# Shaping a minibinder against an NADPH-dependent F420 reductase

The target is an NADPH-dependent F420 reductase from an unclassified Bacillus, possibly just one domain of it.

Target sequence: METKDIAINNDLIVLAVPGNAVESAVKNIIEIDGKIVIDLTNPIGEGLKLTRGTTTSNAEEIQKIIPTAKIVKKLNTVGLEKMIDPTVNEKKITMLIAWDHEDANLKVSQLIEEIGFDPLIVGKLYFSRYLDPFAMIWIEVVRVQGMNPNTGIKWMR

Starting 84-residue binder: VTLRLRPLPNFPPTALAVDPDNGVVLLFGVMIEVVPDEDDDDPVFVREETLDGVTVTAVGDEDGLVAVDIDRDGEKIAVIMTLN

The two are predicted to dock like this:
Amino acid sequence: METKDIAINNDLIVLAVPGNAVESAVKNIIEIDGKIVIDLTNPIGEGLKLTRGTTTSNAEEIQKIIPTAKIVKKLNTVGLEKMIDPTVNEKKITMLIAWDHEDANLKVSQLIEEIGFDPLIVGKLYFSRYLDPFAMIWIEVVRVQGMNPNTGIKWMR
Amino acid sequence: VTLRLRPLPNFPPTALAVDPDNGVVLLFGVMIEVVPDEDDDDPVFVREETLDGVTVTAVGDEDGLVAVDIDRDGEKIAVIMTLN
Repeated sequence: METKDIAINNDLIVLAVPGNAVESAVKNIIEIDGKIVIDLTNPIGEGLKLTRGTTTSNAEEIQKIIPTAKIVKKLNTVGLEKMIDPTVNEKKITMLIAWDHEDANLKVSQLIEEIGFDPLIVGKLYFSRYLDPFAMIWIEVVRVQGMNPNTGIKWMR
Repeated sequence: VTLRLRPLPNFPPTALAVDPDNGVVLLFGVMIEVVPDEDDDDPVFVREETLDGVTVTAVGDEDGLVAVDIDRDGEKIAVIMTLN
């Protein structure tokens, strides 16, 4: 089994590659048509600086490369600590989702809810260009400034 | 390398979480880890393990885990990653 063949027998593909490898990771995948592709990547380069945001996003660039796939952007703003325990002070951490295909959003939202996250669909895939820079707030506060990683973002609603 | 599957009993078995920064995949109530063996110098590996009805096929190279195919009773998910 090679990476290019991973979509043949799978309807759901998760991209967890480094943000600078997204194009090379997706351009060679065969039988990607109609598959759901979840983008977990952060476009972060040297010095923890964004390489994409506000004018485009990783998710939007991936969709251009594989136009027949159903790209879903999930904001990945937590480390392993909160992925296995996604609550702080008994409140679920909010996961922000951007996607153009309504049926795929429902399936993705159900998966996130099952792991204890509070899913919020924020809009079409276009909105990913604002999600990519938003992720930098948690990264700066926790990874650079040293805040305890037992923290997350809650959209009060 | 050795493919190790560990149960996460407080984690919903239908849940999916991936931590690309640490190279750890959490799926279907199972933590998926690649453990180095001191006597194993193979640069490319394919490993398959099953725990609690979850079958994981992991593919990797000298830099670590490259892709996983995860199957629970026909519910199939593919994860593409690098550990570096």

The site centres on the target strand L12–L15, which pairs with the binder's eighth strand. The target's N-terminal residues lie on one flank, and its helical L80, M83 and I84 on the other. Every structure here, and every gain, loss or neutral effect, is a computational estimate rather than a measurement.

Each round makes substitutions in the parent sequence, the best binder so far.

## Round 1

V18M+K76R+M81Q has a large negative predicted effect. In the parent, binder V18 touches target L40, while binder K76 and M81 meet target N10 and A16. The variant has no reliably modelled binding position, so there are no new contacts to tell us which substitution is responsible.

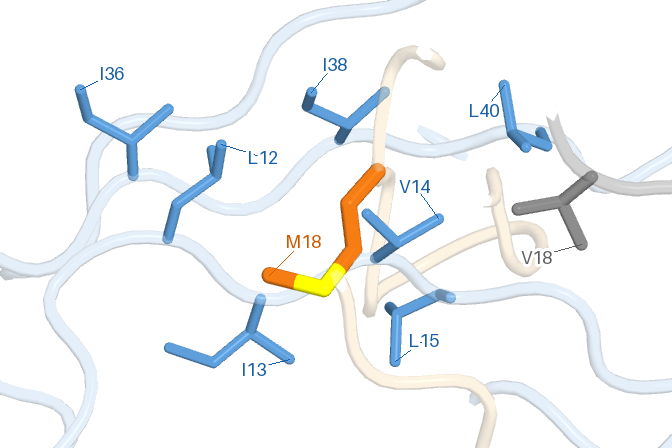
V18M, overlaid on the parent's pose near target L12–L15, I38 and L40, with the old side chain gray, the new one orange and target residues blue. Only one of the repeated predictions is pictured each time, with dashes for its possible hydrogen bonds; the text follows the consensus of the predictions, so the two can differ.

## Round 2

For L16W+P20Y+I80K, the predicted effect is negative. Binder W16 fills out contacts with target V14, I38, L111 and I115, and binder Y20 stays against target A16. Binder K80 keeps its backbone pairing and hydrogen-bonds to target T3, but loses the isoleucine's contacts with target I13, L15 and V17. Placing a charge in that nonpolar patch is the likeliest cost.

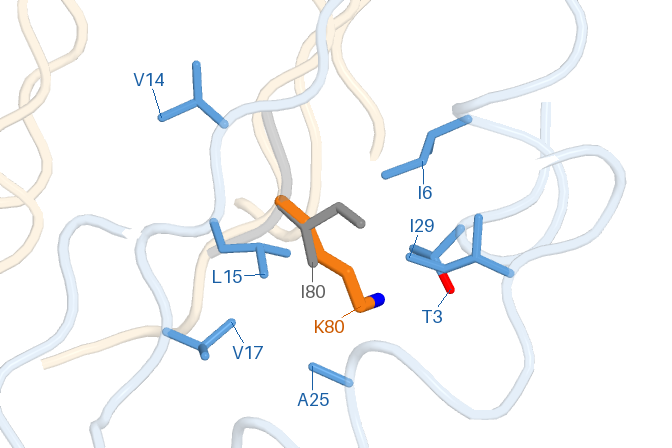
I80K among target T3, I6, L15, V17, A25 and I29.

## Round 3

The predicted effect of V18L+V79A+M81P is strongly negative, with no dependable model of the complex. The original side chains met target L40, V14 and A16, respectively. Alanine offers less surface than valine, and proline lacks a backbone NH, so either could unsettle the pairing strand, though the leucine cannot be cleared.

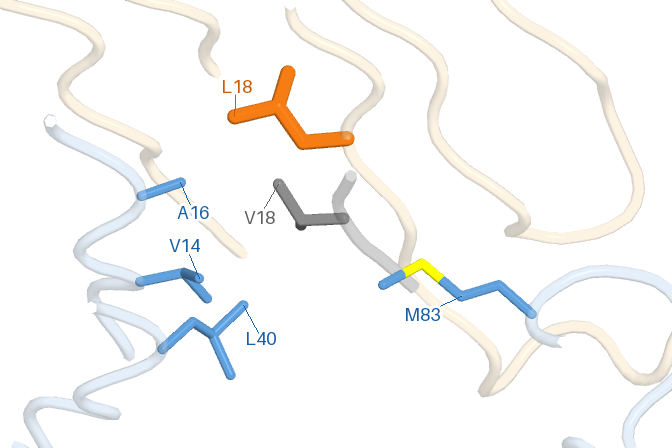
V18L, overlaid on the parent's pose beside target V14, A16, L40 and M83.

## Round 4

V24T+D41P+A78V gives a large positive predicted effect and becomes the parent sequence. Binder V78 keeps the alanine's backbone hydrogen bonds to target L12 and V14 and its contacts with target I6 and N10, and adds target I13. Valine suits a strand, which may help. Binder T24 only grazes target L80, and binder P41 has no lasting contact.

Elsewhere, binder D21 gains a salt bridge to target R143, and binder D61 a hydrogen bond to target T3. The gain cannot be assigned to one substitution.

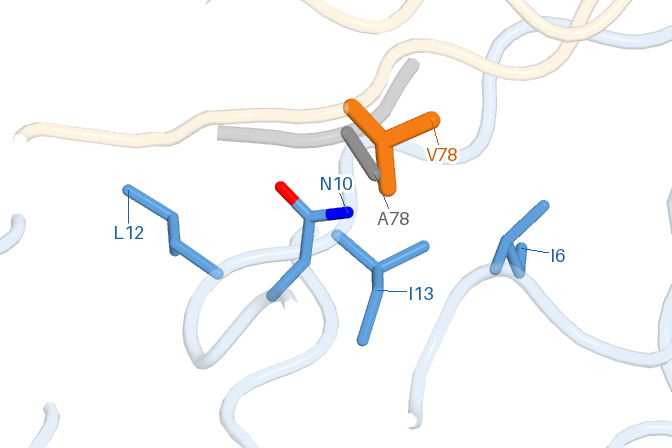
A78V beside target I6, N10, L12 and I13.

## Round 5

With A17I+A67Q+V78W, the predicted effect is large and negative. Binder W78 remains paired but leaves target I6 and N10, lying against target I13 and K35, perhaps because the ring cannot fit the valine's space. Binder Q67 loses the alanine's faint contact with the target's N-terminal region, and binder D61 lets go of target T3. Binder I17 adds target I84, to no net benefit.

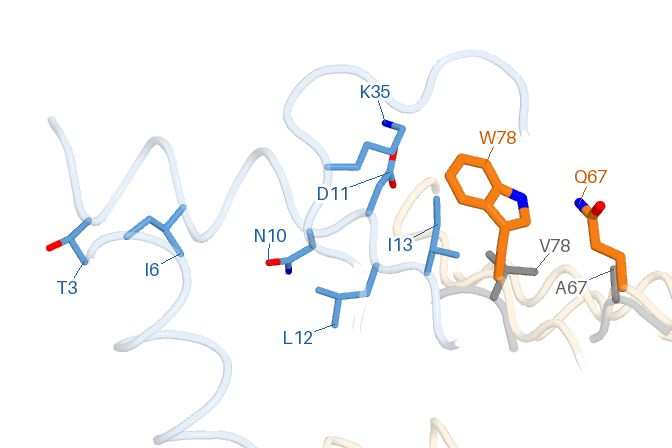
V78W and A67Q with target T3, I6, N10, I13 and K35.

## Round 6

V46D+E75D+V78A has a positive predicted effect, and this variant is the new parent sequence. Binder D75 forms a salt bridge with target K107 that the longer glutamate did not, while binder D46 brushes target M1. Restoring binder A78 gives up target I13 but keeps the pairing, so the valine is evidently dispensable. The salt bridge may contribute, but it is not tested alone.

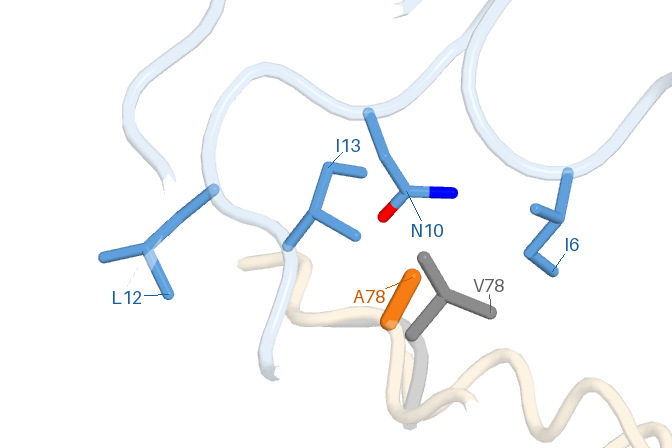
V78A beside target I6, N10, L12 and I13.

## Round 7

A15L+L26Q+M81E produces a strongly negative predicted effect. The binder shifts, and its residue 15 leaves target I115. Binder Q26 retains only a trace of the leucine's contact with target M83 and I84, and binder E81 loosens from target A16. Putting polar groups against these two nonpolar surfaces is a plausible cause.

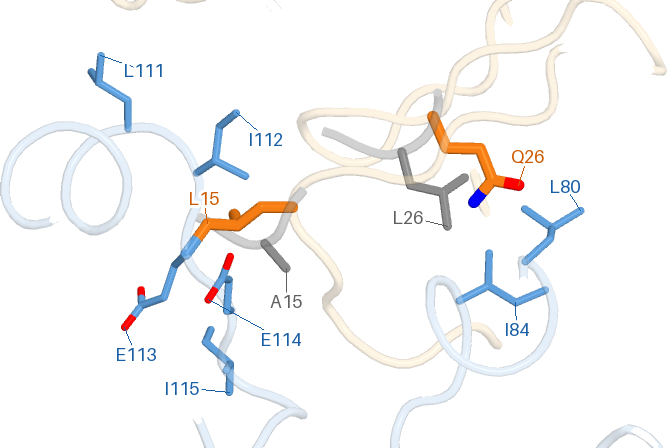
A15L and L26Q near target L80, I84 and L111–I115.

## Round 8

The predicted effect of F11I+A67V+I77L is neutral, so the parent stays. Binder I11 makes less contact with target I84 than the phenylalanine did, binder V67 still meets target T3 and I6, and binder L77 adds target V14 to L12. These nonpolar exchanges seem tolerated, unless small effects cancel.

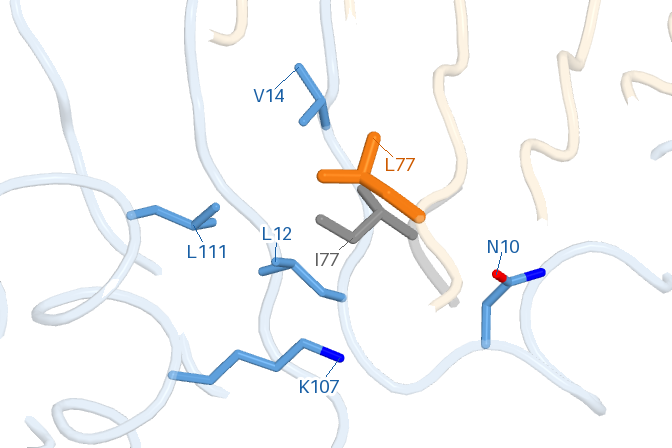
I77L near target N10, L12, V14, K107 and L111.

## Round 9

T24L+D75Q+I77A is also predicted to be neutral and is not kept. Binder L24 settles against target L80, while binder A77 trades contact with target L12 for a backbone hydrogen bond to target N10. Binder Q75 loses the salt bridge to target K107, suggesting that this pair is either nonessential or compensated here.

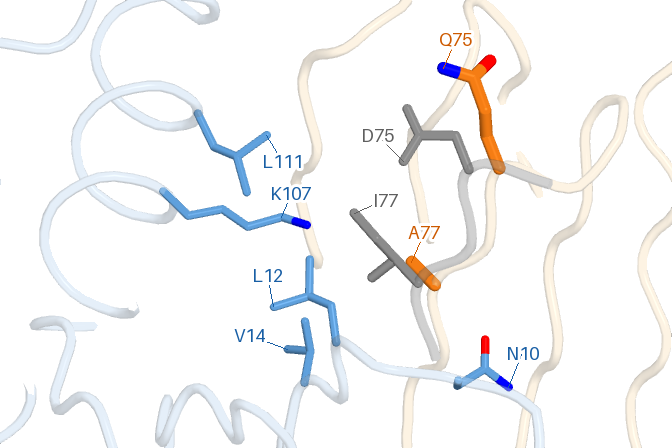
I77A and D75Q near target N10, L12, V14 and K107.

## Round 10

F11Y+G60H+D75G has a negative predicted effect. Binder Y11 still touches target I84, and binder H60 skims target T3 as the glycine did. Binder G75 loses the salt bridge, but so did glutamine without a net penalty. Glycine may loosen the pairing strand, although the contacts do not settle the cause.

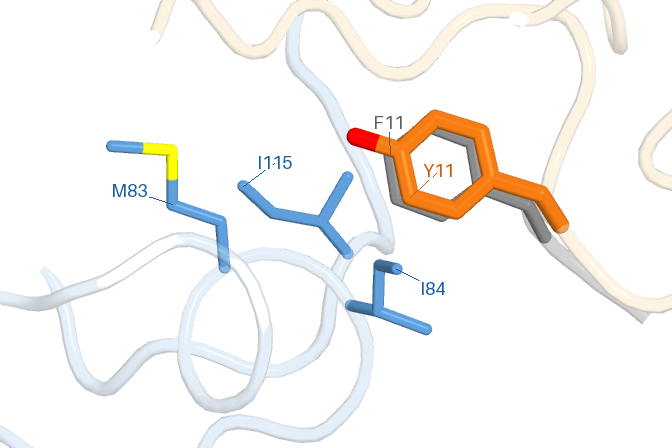
F11Y beside target M83, I84 and I115.

## Round 11

For D46S+L65Q+I77V, the predicted effect is neutral, leaving the parent in place. Binder S46 drops a marginal contact with target M1, binder Q65 rests more fully against target A25, and binder V77 keeps target L12. Position 77 appears undemanding about the size of its aliphatic side chain.

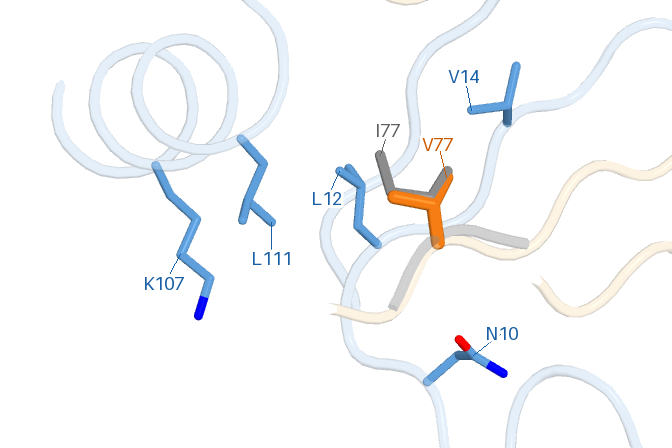
I77V near target N10, L12, V14, K107 and L111.

## Round 12

M31V+L65N+V68I makes essentially no predicted difference and is set aside. Binder N65 hydrogen-bonds to target S24 and meets A25, where leucine made only light contact. Binder V31 loses a faint touch on target L80, and binder I68 stays marginal to target I6. The new hydrogen bonds bring no net gain, perhaps because they replace bonds to water.

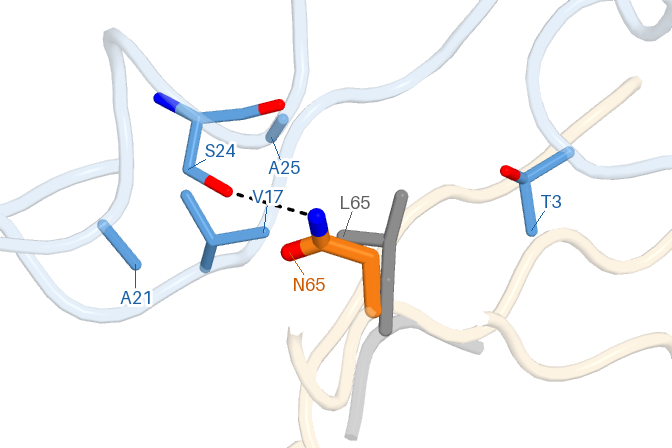
L65N near target T3, V17, A21, S24 and A25.

## Round 13

The predicted effect is neutral for L16F+A17V+L26Y, which is not carried forward. Binder F16 firms up contact with target V14, L111 and I115, and binder V17 extends from target M83 to L80 and I84. Binder Y26 keeps target I84 but loses M83, and the salt bridge to target K107 disappears. Gains and losses may balance.

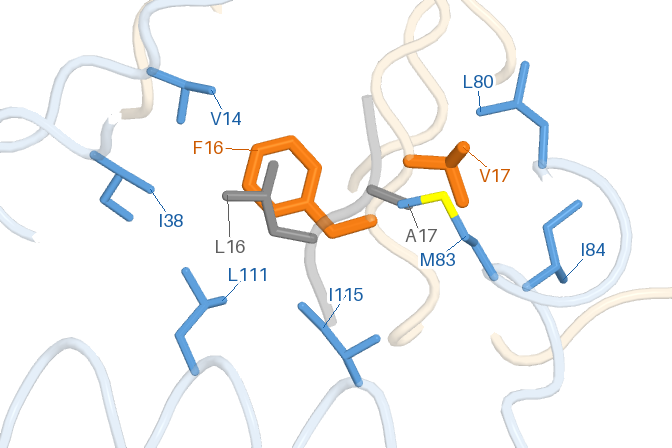
L16F and A17V with target V14, L80, M83, I84, L111 and I115.

## Round 14

D61H+D69E+A78Q carries a large negative predicted effect. The binder moves, its H61 loses the hydrogen bond to target T3, and its E69 has no stable contact. Binder Q78, like tryptophan earlier, keeps the backbone pairing but leaves target I6 and N10. Both results suggest a need for a small side chain here, though both variants also lose the bond to target T3.

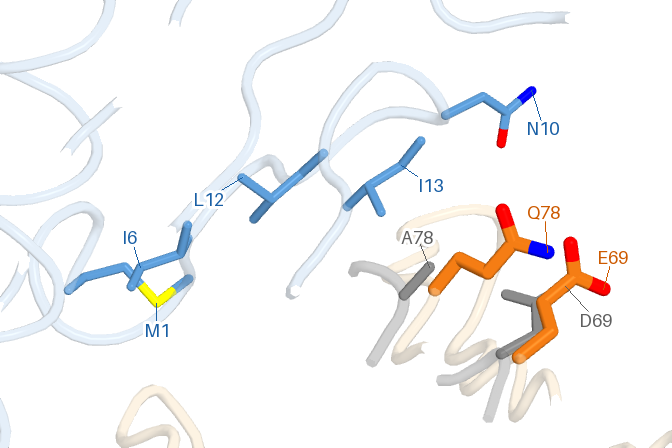
A78Q and D69E near target M1, I6, N10, L12 and I13.

## Round 15

L26M+M81Q+T82V is negative in its predicted effect. The binder shifts, and its Q81 now makes backbone hydrogen bonds with target V14 and A16, the partners of binder I80 in the parent, as well as with target V17. This looks like a slip in strand register. Binder V82 loosens from target V17 and P18, binder M26 loses target M83, and binder V18 leaves target L40.

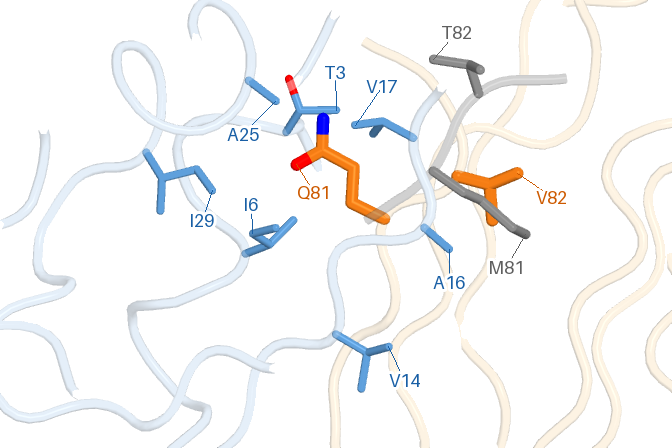
M81Q and T82V near target T3, I6, V14, A16 and V17.

## Round 16

A15L+V59A+G60A gives a neutral predicted effect, and the parent is retained. Binder L15 adds target I84 to I115, binder A59 keeps target M1 but loses T3, and binder A60 remains peripheral. Since leucine is tolerated at position 15 here, round 7's loss more likely involves L26Q or M81E.

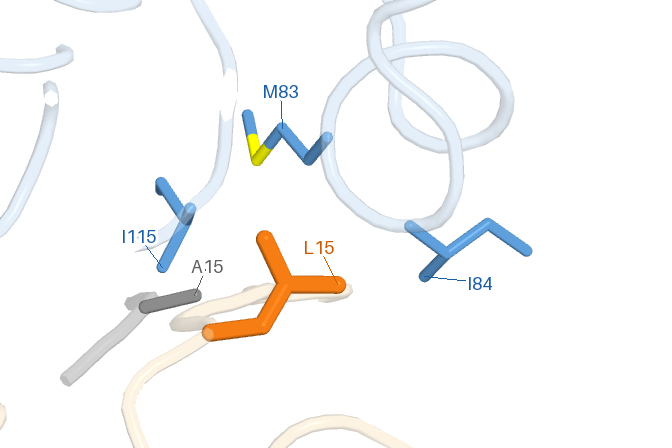
A15L beside target M83, I84 and I115.

## Round 17

The predicted effect of M31V+K76L+I80W is strongly negative. Binder W80 reaches additional target residues, T3, V17 and A25, but loses target I13, and the binder shifts away from contacts with target M83. Binder L76 loses target N9 and a backbone hydrogen bond to target K107. M31V was tolerated in round 12, which points to the other two substitutions; the tryptophan may simply be too bulky.

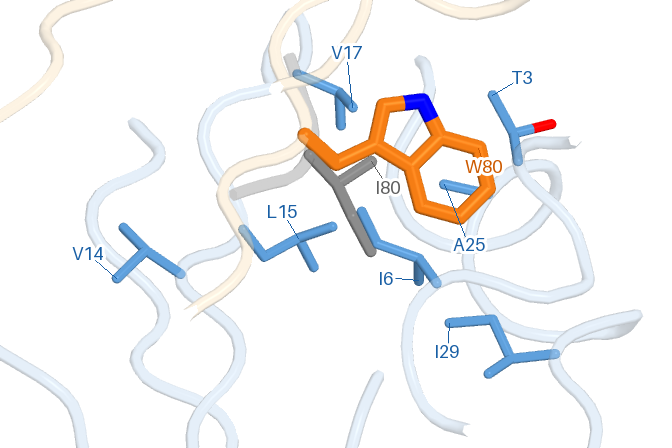
I80W among target T3, I6, L15, V17, A25 and I29.

## What this target wants

The best design comes from round 6 and differs from the start by V24T+D41P+V46D+E75D. It is predicted to be far better than the start, with a confidently modelled interface.

Final sequence: VTLRLRPLPNFPPTALAVDPDNGTVLLFGVMIEVVPDEDDPDPVFDREETLDGVTVTAVGDEDGLVAVDIDRDGDKIAVIMTLN

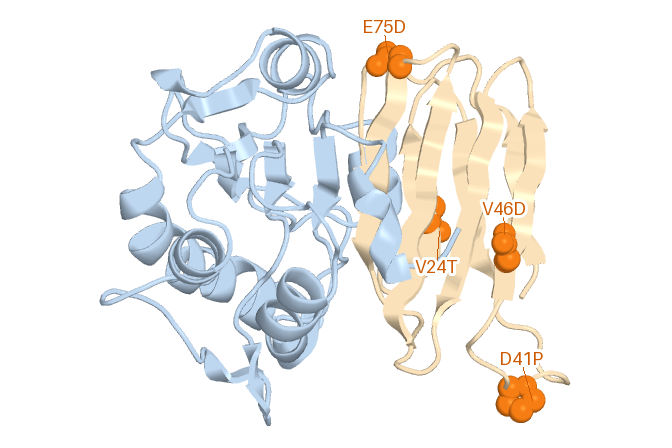
The final complex, with the target pale blue, the binder pale orange and side chains that differ from the start as orange spheres.

The predictions favor a binder strand held in register, with positions 78 and 80 hydrogen-bonded to the backbone of target L12, V14 and A16. Binder 78 is best small and nonpolar, alanine or valine, against target I6 and N10. Binder 80 is best left as isoleucine among target I6, I13, L15 and I29. Every variant replacing binder V18, K76 or M81 fares worse, though always alongside other substitutions.

On one flank, the models favor nonpolar contact from binder F11, A17 and L26 to target M83 and I84, with some latitude in shape. The polar contacts worth keeping are binder D61 with target T3 and binder D21 with target R143; binder D75 with target K107 seems optional. Binder positions 65 and 77 accept several side chains.

The predictions argue against long or bulky residues at binder 78, lysine or tryptophan at 80, and proline or polar replacements at 81. Extra contacts do not appear to repay a disturbance of the strand pairing.